# Fitting a minibinder to an endonuclease VII domain

The target is an endonuclease VII domain-containing protein from Actinomycetes, and the sequence used here may be just one domain of it. The binding site spans two helices and nearby loops, with several small alanines exposed among larger side chains.

Target sequence: MTHHRAKRAATKAKSHARYVQNTYKLPPGMYPAILAAQGGRCYICQRASGRARMLAVDHDHSCCPGGESCGKCVRSLLCSPCNQLLGHLRDDVEALRRAVVVIRDKPAQAVINSLN

Starting binder, an 89-residue minibinder: MEEDIEILEKYFEEGYSISGAPSEKVINLLKSKKVEDIKSVNVVNYDGEVYVGIKFKDGVMVALQVSNKDENSEEKAEKLKKRIEELKQ

Backbone model:
Amino acid sequence: MTHHRAKRAATKAKSHARYVQNTYKLPPGMYPAILAAQGGRCYICQRASGRARMLAVDHDHSCCPGGESCGKCVRSLLCSPCNQLLGHLRDDVEALRRAVVVIRDKPAQAVINSLN
Amino acid sequence: MEEDIEILEKYFEEGYSISGAPSEKVINLLKSKKVEDIKSVNVVNYDGEVYVGIKFKDGVMVALQVSNKDENSEEKAEKLKKRIEELKQ
């Protein structure tokens, strides 16, 4: 008889849904819908599933400064490291484009090669 | 999508429960779509609550909570995902 255990397993999701609704103005069901839509994983790294630690609700801080959102500026669900990456770069798209250049092109090599 | 919806509804009726979101809107949306309009299907486990997420090629997204009635919800969700993927081919 495992009916009791099945009910208890859903308790954390209900608490989390309430927190998400109050903090980010996403109604119940919306967090799992967004998670499913992005492949069940962090939007950026596509590795973190959110099972051990639920993914953060990322929002546009230029719209809603601070830790709460209006619901209209939620961008994605991110693991803590990817969420912190955006915060470190202060949501600067040009900084992100330069990070792509660093990884793709190794711009120091042009300098290194010119001095040899 | 009416024939495809009947397949989905039959599968979910064996223990299906719709989340607190407006279920009528989700059902009507599904009726407006065809299986070939589906881009991807993903099963998510949201701390013991199992959802099937469906993303359509036009960008529309829905999620349906699978019933926990018989404690086989993740298995049922994976079977539905597999069935949908087979229907697309």

All structures here are computer models, and the binding effects are predicted from them rather than measured. Each mutant is built from, and compared with, the best design so far.

## The binder's sheet and its loops

The first mutant, E71L, alters a binder loop glutamate that has no steady contact with the target. Predicted binding is about the same. Leucine finds no partner either, and the starting design stays.

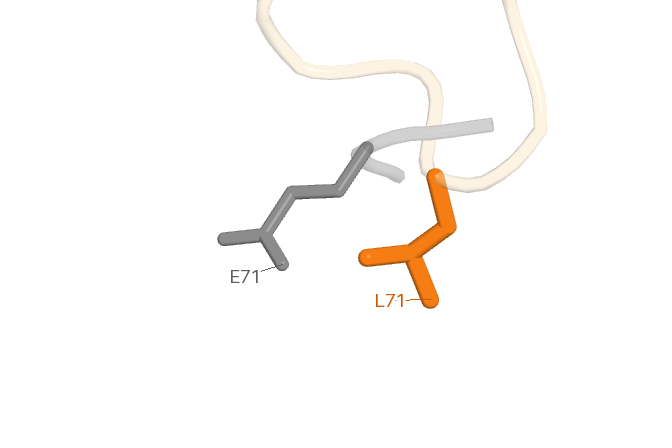
E71L, with no target residue near enough to draw; close-ups show old side chains in gray, new ones in orange and target residues in blue. In every panel, a dashed line is a polar contact in that particular model; the text goes by what most predictions agree on, which may be fewer bonds.

Next come N45Q, Y46L and E71I. The binder's Tyr46, on its second strand, packs against target Ala13, Tyr31 and Pro32 and hydrogen-bonds to His16. Asn45 only grazes target Arg51, and Glu71 is free. Predicted binding is weaker, with no reliable pose. Leucine may be a poor substitute for the broad ring, though the three changes cannot be separated.

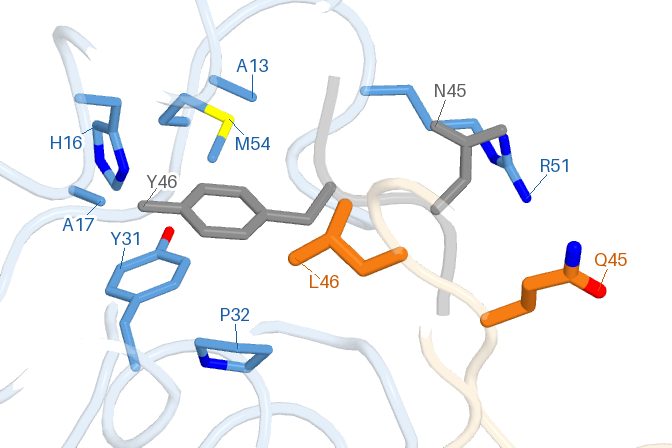
Y46L and N45Q with target Ala13, His16, Tyr31, Pro32 and Arg51.

N45M, Y46D and Y51A revisit those two strand positions and add the binder's Tyr51, which rests on target Pro32 from the third strand. The combination is expected to hurt, and its placement is uncertain. Aromatic rings often stack well on proline, and this mutant removes both that do so.

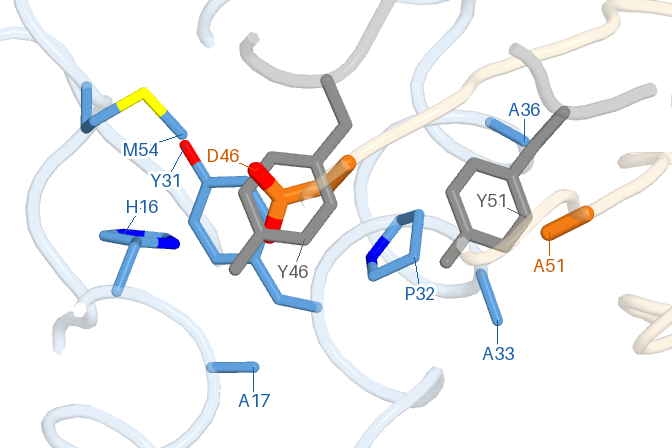
Y46D and Y51A near target Tyr31, Pro32 and Ala33.

Y46D returns alongside G53V, K55F and D70E. The binder's Gly53 and Lys55 brush target Ala36 and Ala37 respectively, while Asp70 makes no lasting contact. Predicted binding is far weaker, and no trustworthy complex emerges. A charge in Tyr46's largely nonpolar seat could be costly, as could the added bulk at 53 and 55.

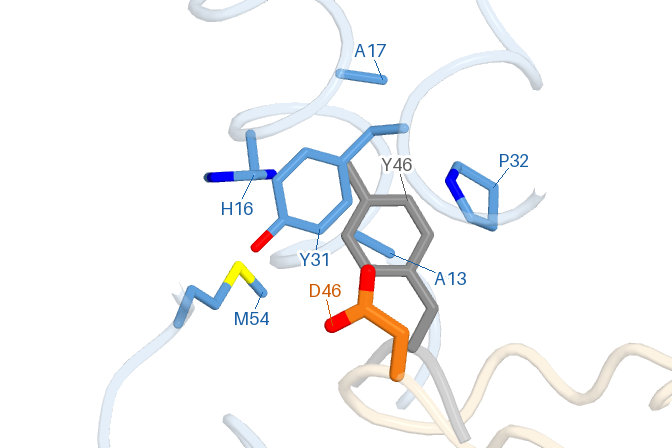
Y46D laid onto the earlier pose, with target Ala13, His16, Tyr31 and Pro32.

I18M, Y46F and I54M remove Tyr46's hydroxyl and replace two strand isoleucines that make no steady target contact. This set is predicted to strengthen binding and becomes the best design so far. Met18 reaches target Met30 and Ala33. Phe46 gives up the His16 hydrogen bond but packs on target Tyr31, Pro32 and Met54. The binder's own Met54 skims Ala37, and its Lys55 now meets target Tyr43. Broader nonpolar packing is a plausible explanation, with no single change isolated.

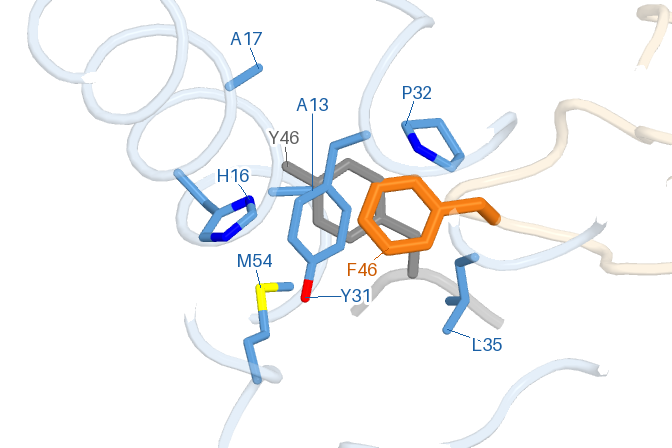
Y46F among target His16, Tyr31, Pro32 and Met54.

## Along the target's Ala33 to Tyr43 stretch

N42A, M54P and K55N replace binder residues that pack on target Gly39, graze Ala37, and both pack on and hydrogen-bond to Tyr43, in that order. They are predicted to destabilize the complex severely, leaving no dependable pose. Proline lacks the backbone NH used in strand pairing, so the sheet itself may suffer.

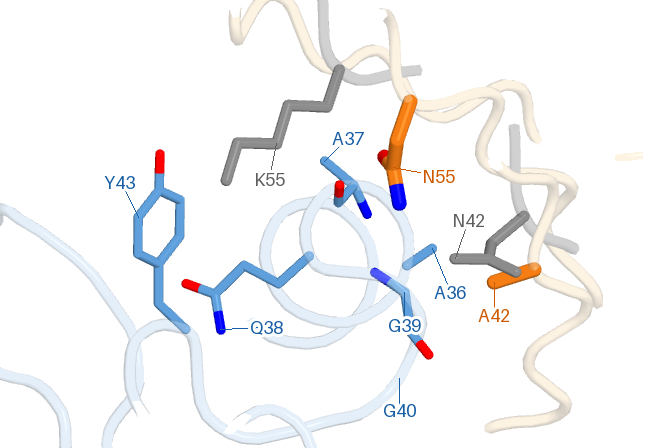
K55N and N42A near target Ala37, Gly39 and Tyr43.

Another mutant combines D47P, Y51W, K55W and A63D. Beforehand, the binder's Asp47 touches target Ala13, Tyr51 covers Gly29, Pro32 and Ala33, Lys55 holds Tyr43, and Ala63 sits against Ala33. Predicted binding is much weaker, and the binder cannot be placed with confidence. Two large tryptophans and a charge facing alanine may be more than this close fit allows.

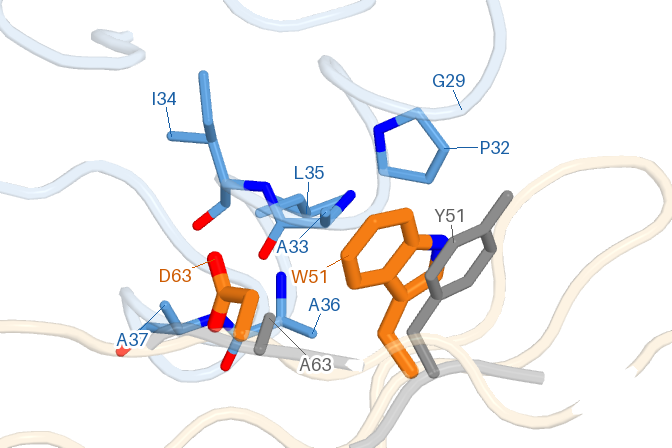
Y51W and A63D laid onto the earlier pose, with target Gly29, Pro32 and Ala33.

K55L alone tests the binder lysine that packs on and hydrogen-bonds to target Tyr43. It is predicted to weaken binding. Leucine only brushes Ala37 and Tyr43, so in this design the shorter side chain seems to lose a useful contact.

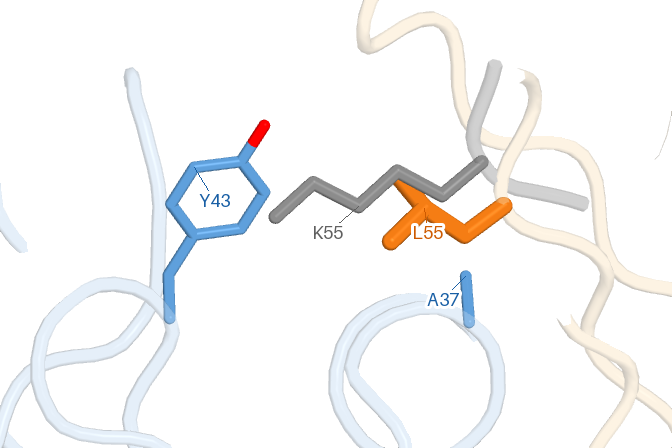
K55L beside target Ala37 and Tyr43.

M61H changes a methionine on the binder's fourth strand that lies against target Ala37, Gln38 and Tyr43. The swap is expected to hurt badly, and modelling gives no convincing pose. A rigid, polar ring probably cannot follow this surface as a flexible methionine does.

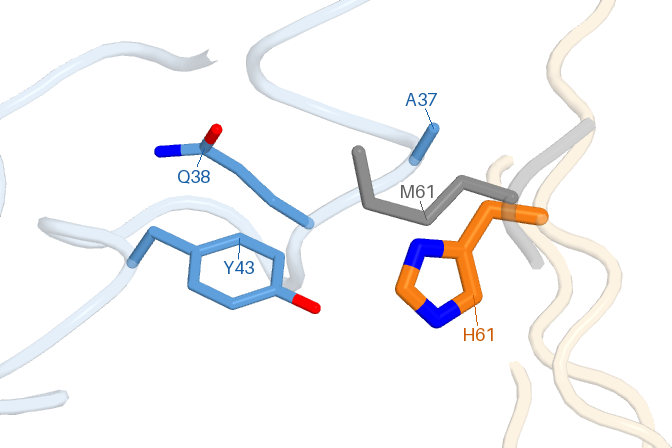
M61H with target Ala37, Gln38 and Tyr43.

D47E, M54I and N68G alter the binder's Ala13-touching aspartate, its Ala37-grazing methionine and a loop asparagine with no steady contact. Predicted binding is weaker. Glu47 still touches Ala13, while Ile54 and Gly68 make no lasting contact. Such small differences do not clearly explain the decline.

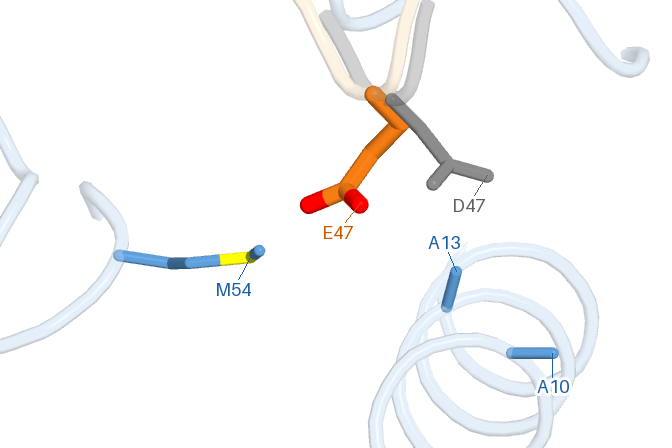
D47E near target Ala10, Ala13 and Met54.

A63G removes the binder methyl group that packs on target Ala33. The change is predicted to stabilize the complex and is carried forward. Gly63 hardly meets Ala33, Phe46 gains target Leu35, and Lys55 loses its hydrogen bond to Tyr43, which evidently is not essential. Less bulk may let the sheet settle better against the helix.

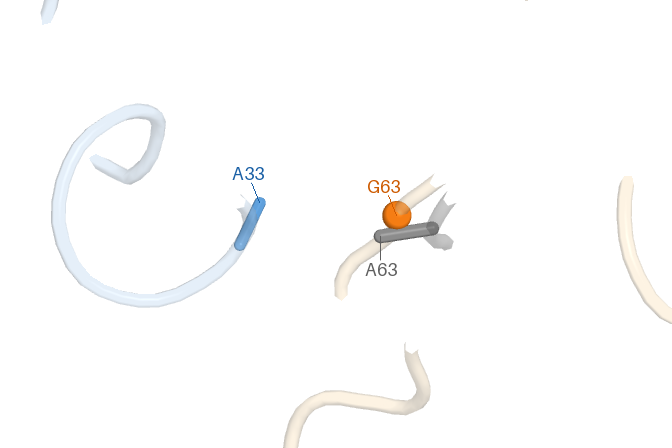
A63G opposite target Ala33.

## Around target Pro32

Y51E, V52A and K55Y replace the binder ring over target Gly29, Pro32 and Ala33, a valine just reaching Ala36, and the lysine against Tyr43. Predicted binding is far weaker, with no credible docking. One possible cause is that glutamate brings a charge to a patch with nothing to balance it.

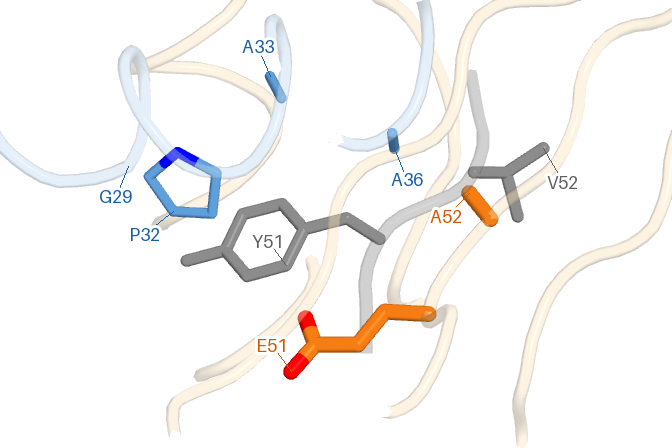
Y51E and V52A laid onto the earlier pose, with target Gly29, Pro32, Ala33 and Ala36.

F46Y restores the hydroxyl to the binder ring that packs on target Tyr31, Pro32, Leu35 and Met54. Predicted binding is essentially unchanged, so Phe46 stays. Tyrosine regains Ala13 and the His16 hydrogen bond but drops Leu35, and Lys55 bonds to Tyr43 again. The ring appears to matter more than the hydroxyl, which also hints that the earlier gain owed more to the methionines.

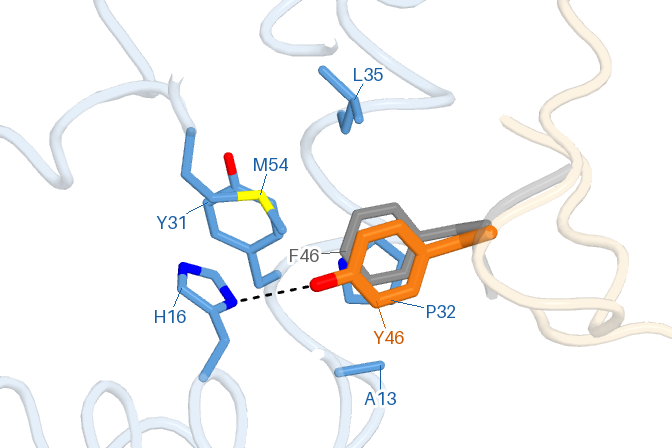
F46Y with target Ala13, His16, Tyr31, Pro32, Leu35 and Met54.

V44Y, Y51I, K55D and V62M come together. The binder's Val44 packs on target Ala36, Tyr51 on the Pro32 patch and Lys55 on Tyr43, while Val62 skims Ala37. The set is predicted to weaken binding sharply, and the pose is unresolved. Tyrosine may crowd Ala36, and isoleucine offers Pro32 no flat face.

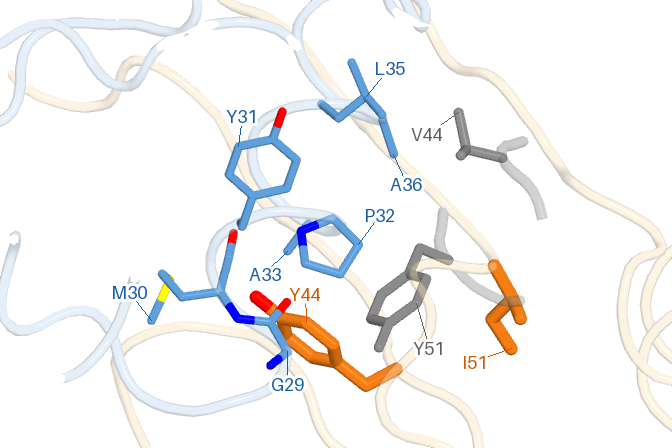
V44Y and Y51I laid onto the earlier pose, near target Pro32, Ala33 and Ala36.

Then come N42K, Y51P, M61V and L64A. The binder's Asn42 now hydrogen-bonds to the backbone of target Ala36 and touches Gly39. Tyr51 covers the Pro32 patch, Met61 spans Ala37, Gln38 and Tyr43, and Leu64 has no steady partner. Predicted binding is much weaker, without a reliable pose. Disturbing three contacts while putting proline in a strand offers several likely causes.

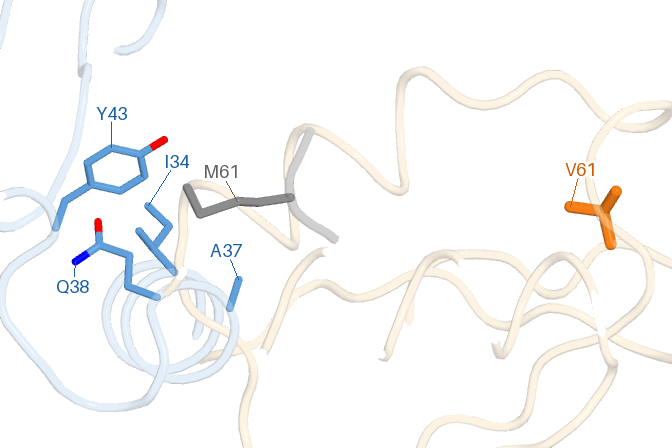
M61V laid onto the earlier pose, with target Ile34, Ala37, Gln38 and Tyr43.

## The Ala13 helix and the neighboring sheet

D47W replaces the binder loop aspartate that touches only target Ala13. Predicted binding is stronger, making this the best design so far. Trp47 spreads across target Ala9, Lys12, Ala13, His16 and Met54, and Phe46 picks up His16. The large ring probably covers surface that aspartate left exposed.

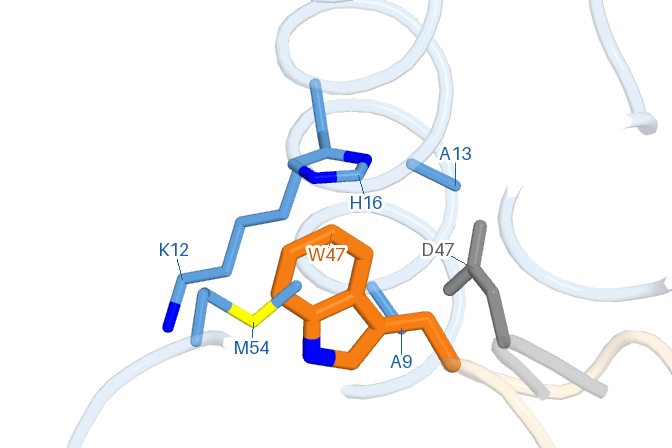
D47W against target Ala9, Lys12, Ala13, His16 and Met54.

L64K puts a charge on the binder's fourth strand, where leucine has no steady target contact. It makes little predicted difference to binding and is set aside. Lysine merely grazes Ala33, apparently too peripheral to matter.

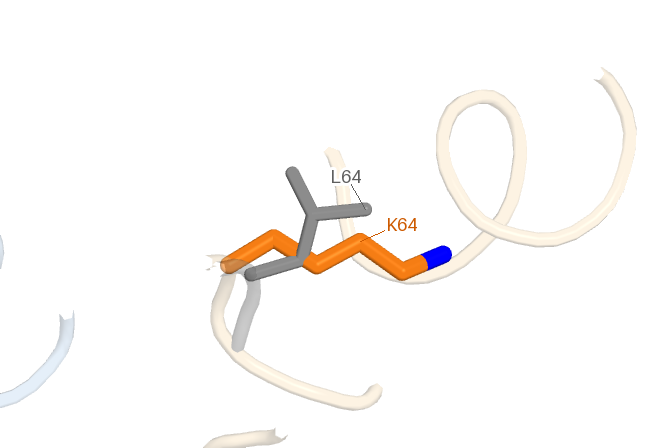
L64K, with no target residue close enough to be drawn.

Y11E, W47Y, K55L and L64K combine changes at two noncontacting binder residues, helical Tyr11 and Leu64, with changes to the tryptophan on the Ala13 helix and the lysine on target Tyr43. Together they are expected to help, and all four are kept. Tyr47 holds tryptophan's contacts except His16, Glu11 has none, and Leu55 and Lys64 touch only lightly. The binder's Tyr16 gains target Met30 and Ala33, and Met18 gains Ile34, while Val44 loses Leu35 and Phe46 loses His16. A shift toward the first strand may explain the gain, but no one change earns the credit. K55L hurt by itself in an earlier design, so its effect may depend on context or be outweighed here.

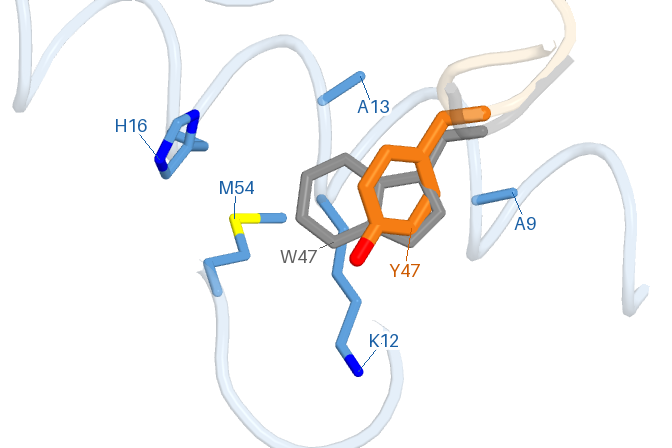
W47Y with target Ala9, Lys12, Ala13, His16 and Met54.

Y51F takes the hydroxyl off the binder ring covering target Gly29, Pro32 and Ala33. Predicted binding holds level, and Tyr51 stays. Phenylalanine keeps the same contacts, suggesting that the ring does the work.

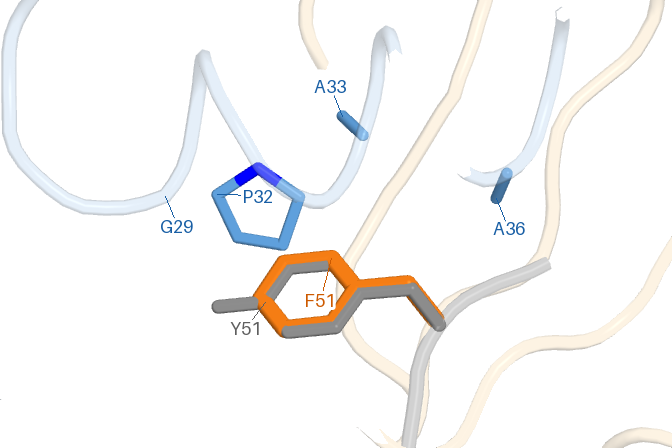
Y51F over target Gly29, Pro32, Ala33 and Ala36.

## What this target wants

The best design overall carries Y11E, I18M, Y46F, D47Y, I54M, K55L, A63G and L64K. Its interface is modelled with confidence, and its predicted binding is far stronger than the starting design's.

Final binder: MEEDIEILEKEFEEGYSMSGAPSEKVINLLKSKKVEDIKSVNVVNFYGEVYVGMLFKDGVMVGKQVSNKDENSEEKAEKLKKRIEELKQ

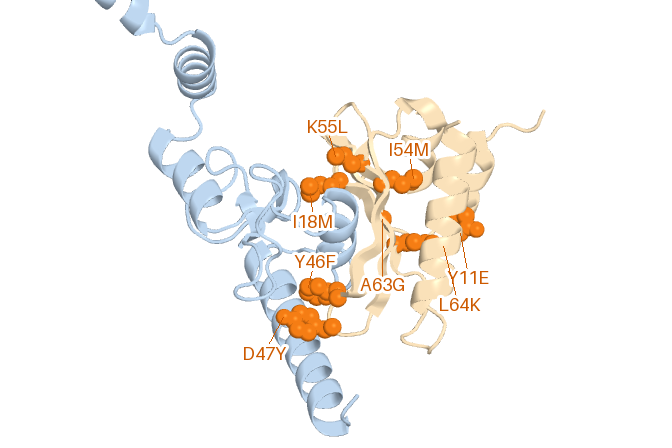
The final complex, with the target in pale blue, the binder in pale orange and side chains that differ from the start as orange spheres.

The predictions favor aromatic rings at binder positions 46 and 51, around target Pro32, with phenylalanine and tyrosine about equal at each. At 47 they favor tryptophan or tyrosine, lying along the Ala13 helix.

They also favor keeping flexible Met61 against target Ile34, Ala37, Gln38 and Tyr43, and leaving room opposite Ala33 with glycine at 63. On the binder's first strand, Tyr16 covers target Pro27, Gly29, Met30 and Ala33 and hydrogen-bonds to the Pro28 backbone, while Met18 reaches Ile34, Val74 and Arg75. The binder's Pro22, Asn42 and Val44 add contacts with target Lys72, Gly39 and Ala36 respectively, though none of these five positions was tested alone.

The clearest thing to avoid is histidine at 61. With less certainty, since these changes came in groups, the predictions disfavor losing the ring at 46 or 51, putting proline in the strands, and adding bulk or charge where the sheet lies close to the target's alanines.